# Exploring a minibinder interface on a hemerythrin domain

The binder covers a helical surface of its target, a hemerythrin HHE cation binding domain-containing protein from Hyphomicrobiales. Phenylalanine, methionine and other nonpolar side chains lie there among charged and polar ones. The binder is a helical miniprotein of 79 residues.

Target sequence: MSDAPPIDPALRLGSRAHLPDDLLALLRKYPREVWPEHENLGELAKFWLARHDMFRELCAILAKSAEDLREGRIDPAEFRGFFAPRMRFFLHQLNGHHQIEDHAYFPAFMAAEASLTRGFEILENDHEIIHGDLVRMGEAGNALVESLSQDRDAQMRSAETMSGELTGFLTGLHRHLADEEDIIVPLILDRTEEKLGVK

Starting binder sequence: MSDFDFLFDLMESDDDDGKALKSYLDEMPSRSDLTLEEIDNTNRVLFVVIRIYVAHRKGDKKRERELRRELKELIKELR

Here is the predicted structure of the unmutated complex.
């Protein structure tokens, strides 16, 4: 029998507006405005934050490109060359990012700070929801690419579906990445990357 | 023009460097197909790519050119 952690429905991705305050004590000690110049903001943290920015921006770009196709602002061949490689990269990189977090980084952070274990369990559950969303979006992306050899009505319907999926997903992604940053970056500033055992 | 055009232009180039970059960033994220060395190499490539992205967003053209050279040298090392 599998052992699944209890997840308060109010804390699921899509339902929560904020993490519980007790998970944010280190954020209050290290608010976001001090992050860029803090001596303990190491190369891992900088890389990780930039990667998060990349995911937010790329998702928005993909959604816009699908809308451009629906509105007739880009022809189907040009759209295929723009969309397909960026969508594949996005799906693969975000899934891989969460796999590394679940199997390497989150265990190290939880071992270093047991009081944040509930926060990492919430974030791991987010990764499960996001993975399901990525599978569905991959299917919608494949359908959209296939529609490019069909009539205009099929293209418009598939583009509308893909744009809606990406836009809705981006809302959840913003919540998830912000909450993740708010737990992890203050922990790194407090303990250092070296002491946390992350490189 | 998006902040990502540089990356996808490089991955779509016909030369050996473009093919290798595409392999590391687009094809190799499968966990079941990678050795530990391949995972490490993929992360090294991605690390440089993200730094190029940051330099590009900042408009730091000199740093961006330096990092593009670093990427080319890394790809040659890893081929």
């Amino acid at each position: 029998m599998s052992d699944a952690p209890p997840i308060d429905p109010a804390l699921r991705l899509g339902s929560r507006a904020h993490l519980p305050d007790d998970l944010l004590a280190l954020l209050r000690k290290y608010p976001r405005e001090v992050w860029p110049e803090h001596e303990n903001l190491g190369e891992l943290a900088k890389f990780w934050l930039a990667r998060h920015d990349m995911f937010r921006e790329l998702c928005a770009i993909l959604a816009k490109s699908a809308e451009d196709l629906r509105e007739g602002r880009i022809d189907p061949a040009e759209f295929r060359g723009f969309f397909a490689p960026r969508m594949r990269f996005f799906l693969h990189q975000l899934n891989g990012h969460h796999q590394i977090e679940d199997h390497a980084y989150f265990p190290a952070f939880m071992a270093a700070e047991a009081s944040l274990t509930r926060g990492f369990e919430i974030l791991e559950n987010d990764h499960e929801i996001i993975h399901g969303d990525l599978v569905r979006m991959g299917e919608a992306g494949n359908a959209l690419v296939e529609s490019l050899s069909q009539d205009r009505d099929a293209q418009m319907r598939s583009a509308e579906t893909m744009s809606g999926e990406l836009t809705g997903f981006l809302t959840g992604l913003h919540r998830h990445l912000a909450d993740e940053e708010d737990i992890i970056v203050p922990l790194i500033l407090d303990r250092t990357e070296e002491k946390l055992g992350v490189k | 023009m998006s902040d990502f055009d540089f990356l996808f232009d490089l991955m779509e180039s016909d030369d050996d460097d473009g093919k290798a970059l595409k392999s590391y960033l687009d094809e190799m994220p499968s966990r079941s197909d990678l050795t530990l060395e391949e995972i490490d190499n993929t992360n090294r490539v991605l690390f440089v790519v993200i730094r190029i992205y940051v330099a590009h967003r900042k408009g730091d053209k000199k740093r961006e050119r330096e990092l593009r050279r670093e990427l080319k040298e890394l790809i040659k090392e890893l081929r």

All structures and effects described here are predictions from models, and none has been tested in the laboratory. Each mutant is made from the working design, the best sequence up to that point, and is compared with it.

## E12L

Binder Glu12, in the first helix, only grazes target Pro85. What happens when it becomes leucine?

The mutation is predicted to be strongly deleterious and is set aside. The mutant cannot be placed reliably on the target, a loss that so faint a contact does not explain.

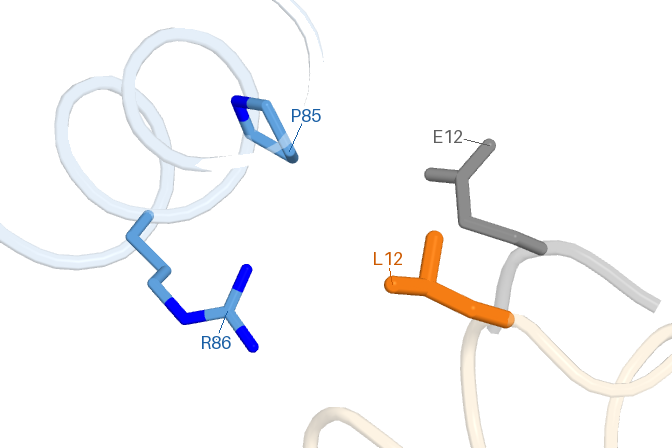
E12L near target Pro85 and Arg86, with the old side chain in gray, the new one in orange and target residues in blue. Here and below, any dashes link polar atoms that lie close in one sampled model; the discussion ignores those that don't recur across predictions.

## D26P

In the binder's second helix, Asp26 rests against target Arg88, forms a salt bridge with it and has a backbone hydrogen bond to target His92. How does proline fare here?

The modelled interface deteriorates sharply, leaving no dependable binding mode, and Asp26 stays. Proline cannot pair with arginine and tends to distort helices, and either property could be responsible.

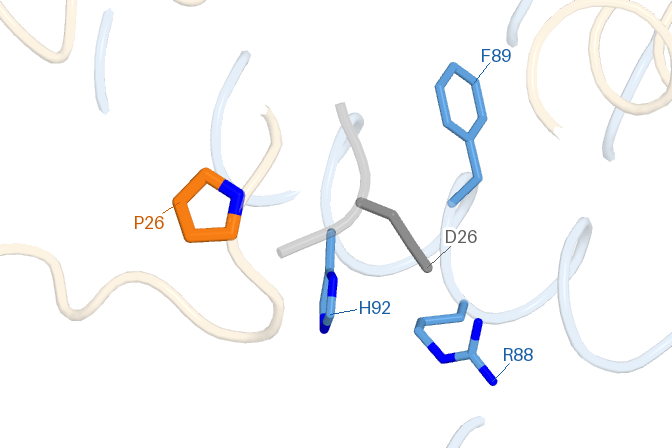
D26P laid onto the earlier pose, beside target Arg88, Phe89 and His92.

## D3E

Binder Asp3, early in the first helix, sits close to the like charge of target Glu57. What does lengthening it to glutamate do?

Predicted affinity decreases, so the working design is unchanged. The mutant's placement is uncertain, but the longer side chain may bring the negative charges closer together.

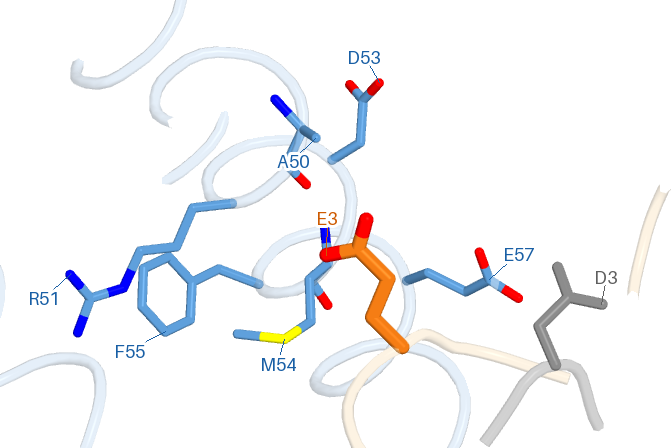
D3E superimposed on the earlier pose, with target residues including Asp53, Met54 and Glu57.

## F4N

Phe4 of the binder's first helix lies against target Met54, Glu57, Leu58 and Ile61. What follows from putting asparagine there?

This change is predicted to be deleterious, and Phe4 is retained. No convincing complex emerges, probably because a small polar amide cannot cover this largely hydrophobic patch as an aromatic ring does.

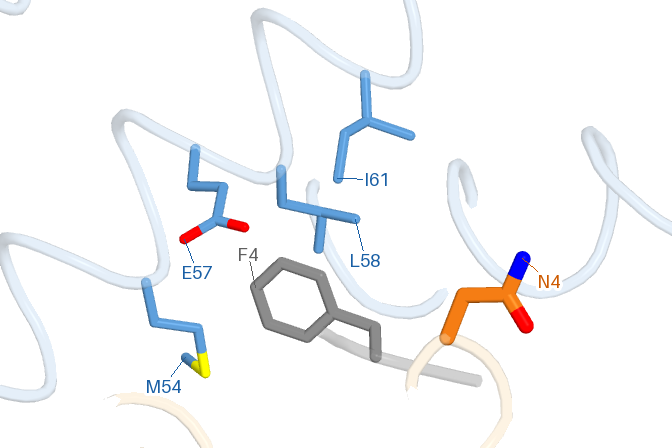
F4N in the earlier pose, facing target Met54, Glu57, Leu58 and Ile61.

## D5Q

The next binder residue, Asp5, forms a salt bridge with target Arg86. How does uncharged glutamine compare?

Predicted affinity decreases steeply, and the mutation is dropped. The mutant has no well-defined position on the target. Glutamine can make hydrogen bonds, but these presumably cannot replace the attraction between opposite charges.

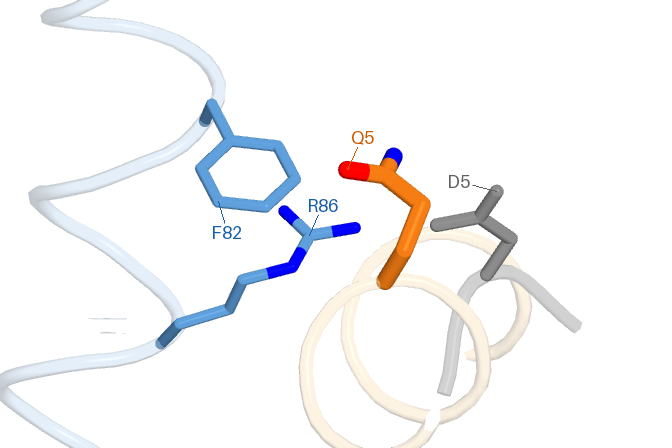
D5Q laid onto the earlier pose, near target Phe82 and Arg86.

## D26W

Binder Asp26 pairs with target Arg88 and has a backbone hydrogen bond to target His92. What if it becomes a large aromatic residue, tryptophan?

The modelled interface deteriorates severely, with no trustworthy pose, and Asp26 again stays. Tryptophan and proline have very different shapes, yet both remove the negative charge, which suggests that the salt bridge matters in this design.

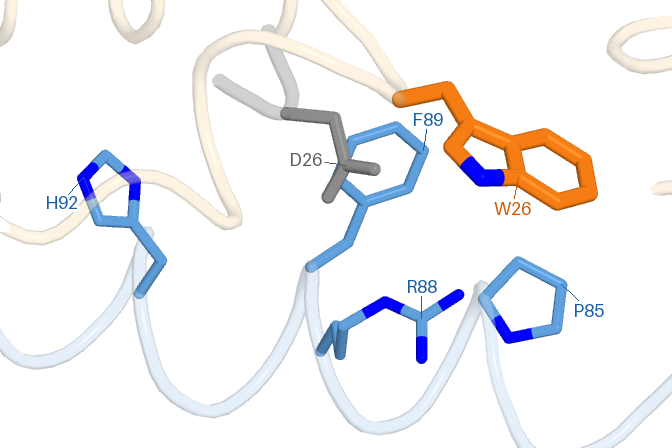
D26W with target Pro85, Arg88, Phe89 and His92.

## P29H

Further along the binder's second helix, Pro29 leans on target His92. What is the effect of histidine in its place?

The mutation is predicted to be beneficial, and P29H enters the working design. His29 contacts target Arg88, Phe89 and His92, with a backbone hydrogen bond to His92 and a hydrogen bond to target Gln93.

The whole binder also shifts. Its Leu36 now meets target Gln99 and His103, its Ile39 meets target Gly96, and its Lys22 no longer lies near the like charge of target Arg88. In exchange, binder Leu25 loses a backbone hydrogen bond to target Gln93, and binder Asp26 stops packing against Arg88. The gain plausibly comes both from this repositioning and from a ring that can pack and hydrogen-bond at once.

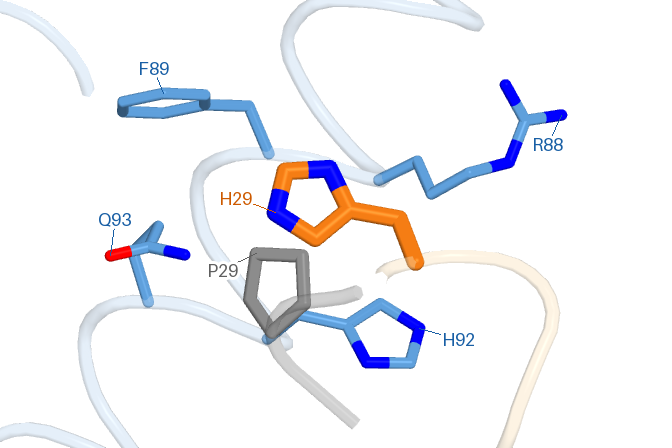
P29H among target Arg88, Phe89, His92 and Gln93, with the old binder laid onto the new pose.

## F8W

Binder Phe8, in the first helix, covers target Pro85, Arg86 and Phe89. What comes of enlarging it to tryptophan?

Predicted affinity increases greatly, and F8W joins P29H in the working design. Trp8 has the same target partners, so its broader ring probably covers them more fully. Elsewhere, binder His29 settles against target Gln93, binder Leu46 trades target Phe89 for target Phe47, and binder Asn43 loses a hydrogen bond to target Arg51.

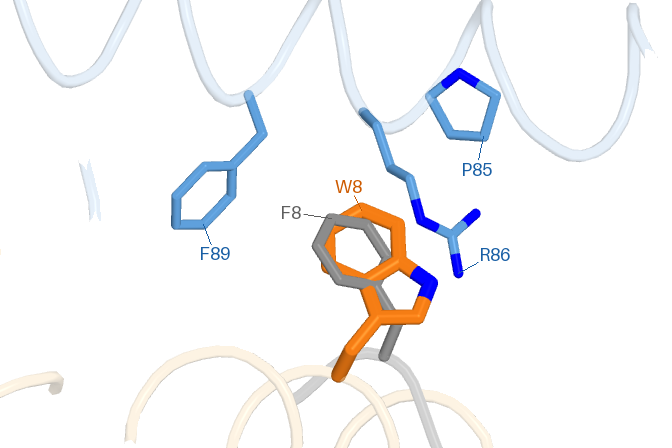
F8W against target Pro85, Arg86 and Phe89.

## D5K

In the current pose, binder Asp5 lies near the like charge of target Glu57. What does reversing its charge with lysine do?

The reversal is predicted to be highly deleterious and is not kept. Lys5 finds no lasting partner, and binder Phe4 loses contact with target Ile61. Since glutamine also fares badly, the acid may be useful despite Glu57, perhaps through a longer-range attraction to target Arg86.

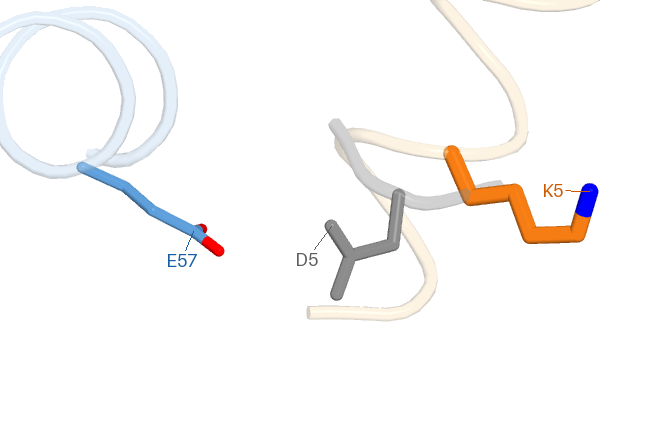
D5K beside target Glu57.

## N43I

Asn43, in the binder's third helix, sits against target Phe47. How does the interface respond to hydrophobic isoleucine?

Predicted affinity decreases markedly, so Asn43 remains. No reliable arrangement is found for the mutant. Isoleucine branches close to the backbone and may be too bulky here, even beside an aromatic neighbor.

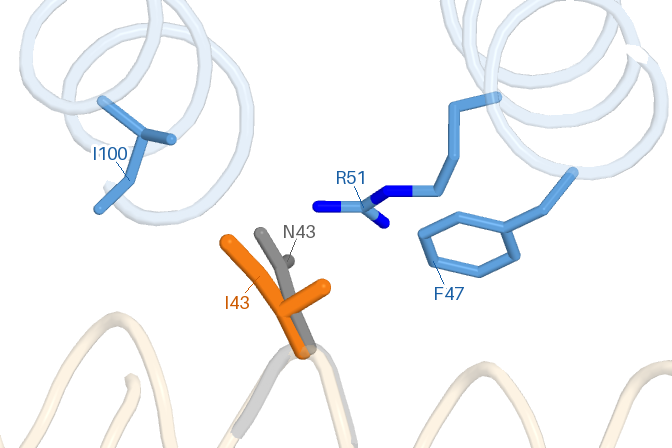
N43I superimposed on the earlier pose, with target Phe47, Arg51 and Ile100.

## H29N

Binder His29 now nestles among target Arg88, Phe89, His92 and Gln93, with backbone hydrogen bonds to Arg88 and His92 and a hydrogen bond to Gln93. What changes with asparagine?

The modelled interface deteriorates, and histidine keeps its place. Asn29 preserves most of these interactions but loses the packing against Gln93 and the backbone bond to Arg88, while binder Phe4 gains contact with target Arg86. The amide seems to mimic histidine's polar chemistry without filling as much space.

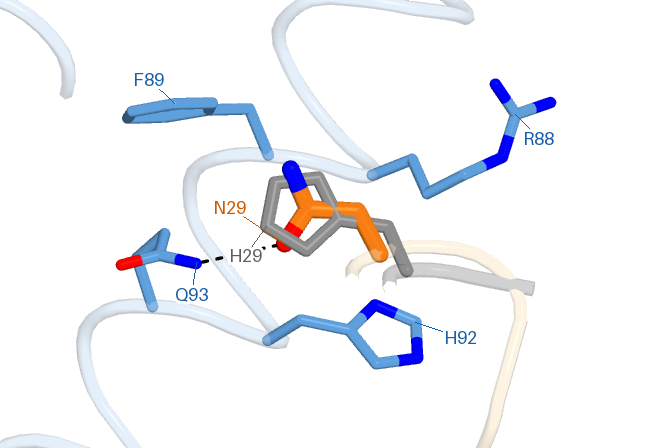
H29N among target Arg88, Phe89, His92 and Gln93.

## L46D

Leu46 of the binder's third helix presses against target Phe47. What happens with aspartate, which is similar in shape but charged?

A large decrease in predicted affinity follows, and the mutant, whose pose is unresolved, is discarded. The likely cost is that of taking a charge out of water and setting it against a nonpolar ring.

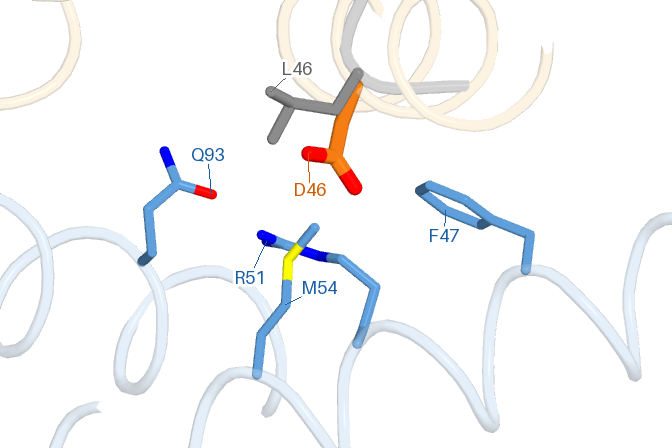
L46D in the earlier pose, near target Phe47, Arg51, Met54 and Gln93.

## T42H

Binder Thr42, also in the third helix, just brushes target Gln93. What does the longer reach of histidine bring?

The mutation is predicted to be strongly deleterious, and Thr42 stays. His42 does pack against Gln93 and hydrogen-bond to it, and binder Phe4 picks up target Arg86. However, binder Asp3, Phe4 and His29 lose their packing against target Met54, Ile61 and Gln93, respectively. The local gain appears to come at the expense of the wider fit.

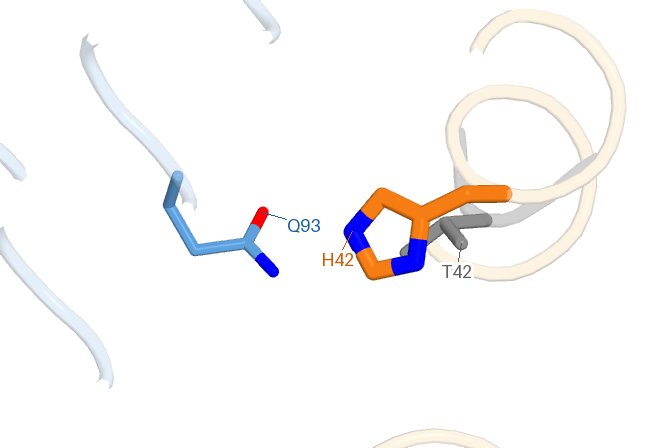
T42H next to target Gln93.

## L46W

Binder Leu46 has target Phe47 as its packing partner. How does tryptophan, larger and still mostly nonpolar, compare?

The modelled interface deteriorates greatly, so leucine is retained. Trp46 reaches target Phe47, Arg51, Phe89 and Gln93 and hydrogen-bonds to Gln93. Meanwhile binder Phe4 exchanges target Ile61 for Arg86, binder Asp3 leaves target Met54, and binder Leu36 leaves target Gln99. The big ring may act as a wedge, making contacts of its own while loosening distant ones.

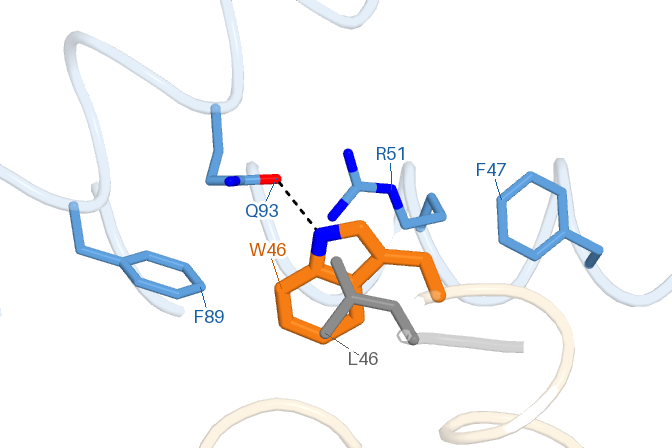
L46W with target Phe47, Arg51, Phe89 and Gln93.

## H29S

Binder His29 spans target Arg88, Phe89, His92 and Gln93. What results from shrinking it to serine?

Predicted affinity decreases sharply, and His29 remains. Ser29 still touches Arg88 and His92 and keeps the backbone hydrogen bond to His92, but it reaches neither Phe89 nor Gln93. Asparagine reaches both and costs less, which suggests that these partners account for much of the position's value.

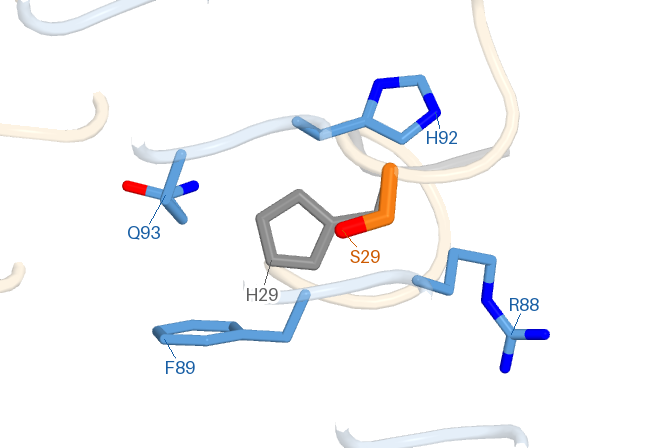
H29S beside target Arg88, Phe89, His92 and Gln93.

## D3F

In the working design, binder Asp3 lies against target Met54. What if phenylalanine takes its place?

The modelled interface improves, and D3F is carried forward with F8W and P29H. Phe3 also rests on Met54, while binder Asn43 loses its packing against target Phe47. A nonpolar ring probably suits methionine better than an acid does. It also removes a negative charge from the vicinity of target Glu57, a reading consistent with the result for glutamate.

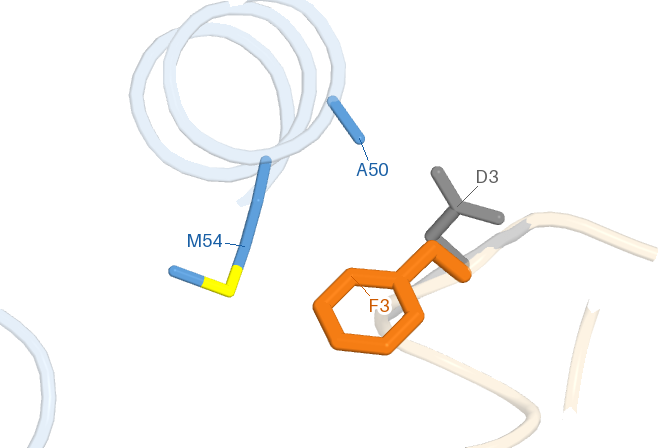
D3F near target Ala50 and Met54.

## N43G

Binder Asn43 now only skims target Phe47, Arg51 and Ile100. What is the effect of removing its side chain with glycine?

The mutation is predicted to be neutral, and the working design keeps Asn43. Gly43 stays in faint contact with target Phe47 and Arg51, and binder Leu36 loses target Gln99. The amide seems to contribute little, so isoleucine's penalty more likely reflects what it adds than what it removes.

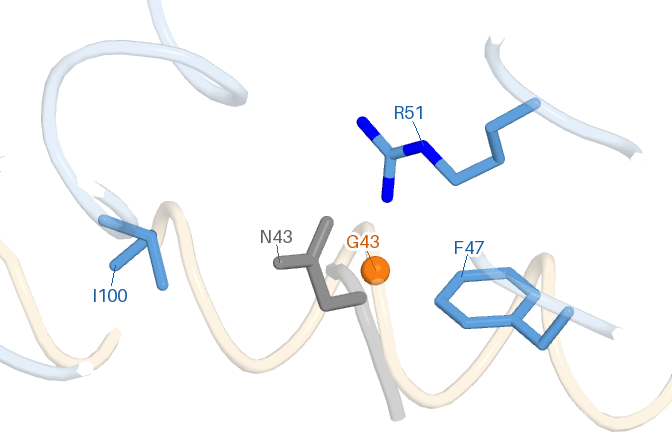
N43G with target Phe47, Arg51 and Ile100.

## F4W

Binder Phe4 now fits against target Met54, Leu58, Ile61 and Phe89. How does tryptophan fare on this patch?

Predicted affinity is essentially unchanged, and Phe4 stays. Trp4 keeps Met54, Leu58 and Phe89, gives up Ile61 and adds target Glu57 and Arg86. These exchanges apparently balance, with either aromatic ring supplying coverage that asparagine cannot.

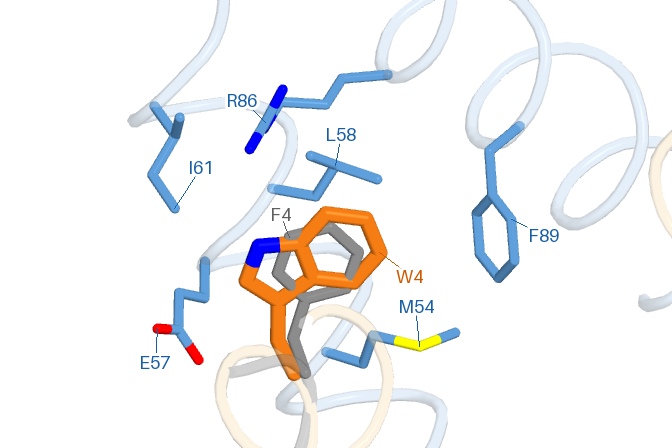
F4W among target Met54, Glu57, Leu58, Ile61, Arg86 and Phe89.

## The design with D3F, F8W and P29H

The best design overall combines D3F, F8W and P29H. Its modelled interface is greatly improved over the start and is predicted with confidence.

Final binder sequence: MSFFDFLWDLMESDDDDGKALKSYLDEMHSRSDLTLEEIDNTNRVLFVVIRIYVAHRKGDKKRERELRRELKELIKELR

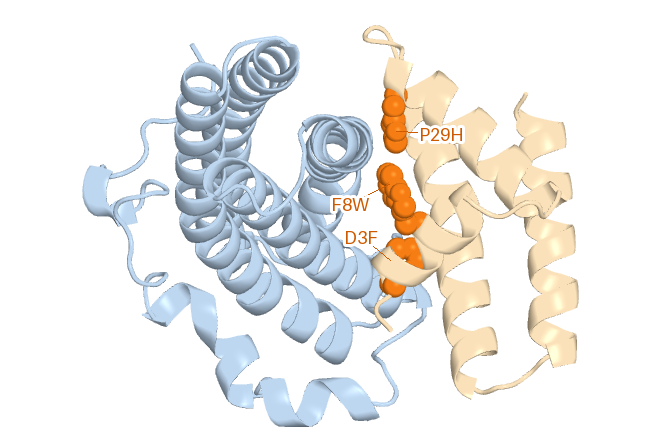
The final complex, with the target in pale blue, the binder in pale orange and the side chains that differ from the start as orange spheres.

## What this target wants from a binder

The predictions favor an aromatic face on the binder's first helix: phenylalanine at position 3 against target Met54, phenylalanine or tryptophan at position 4 over target Met54, Leu58 and Phe89, and tryptophan at position 8 across target Pro85, Arg86 and Phe89. On the second helix they favor histidine at position 29, large enough to reach target Phe89 and able to hydrogen-bond to target Gln93.

On the third helix, a medium-sized hydrophobic residue, leucine, is preferred at position 46 against target Phe47. Binder Phe47 and Ile50 share that ring, and binder Leu36 and Ile39 extend the interface along the target helix from Gly96 to His103, although no mutant tests these residues.

The predictions argue for keeping binder Asp5, Glu12 and Asp26, the latter two examined only in the starting design. They disfavor glutamate at binder position 3, small polar residues at 4 and 29, histidine at 42, isoleucine at 43, and an acid or a bulky ring at 46. Added bulk appears to help only where the rest of the binder can stay well seated on the target.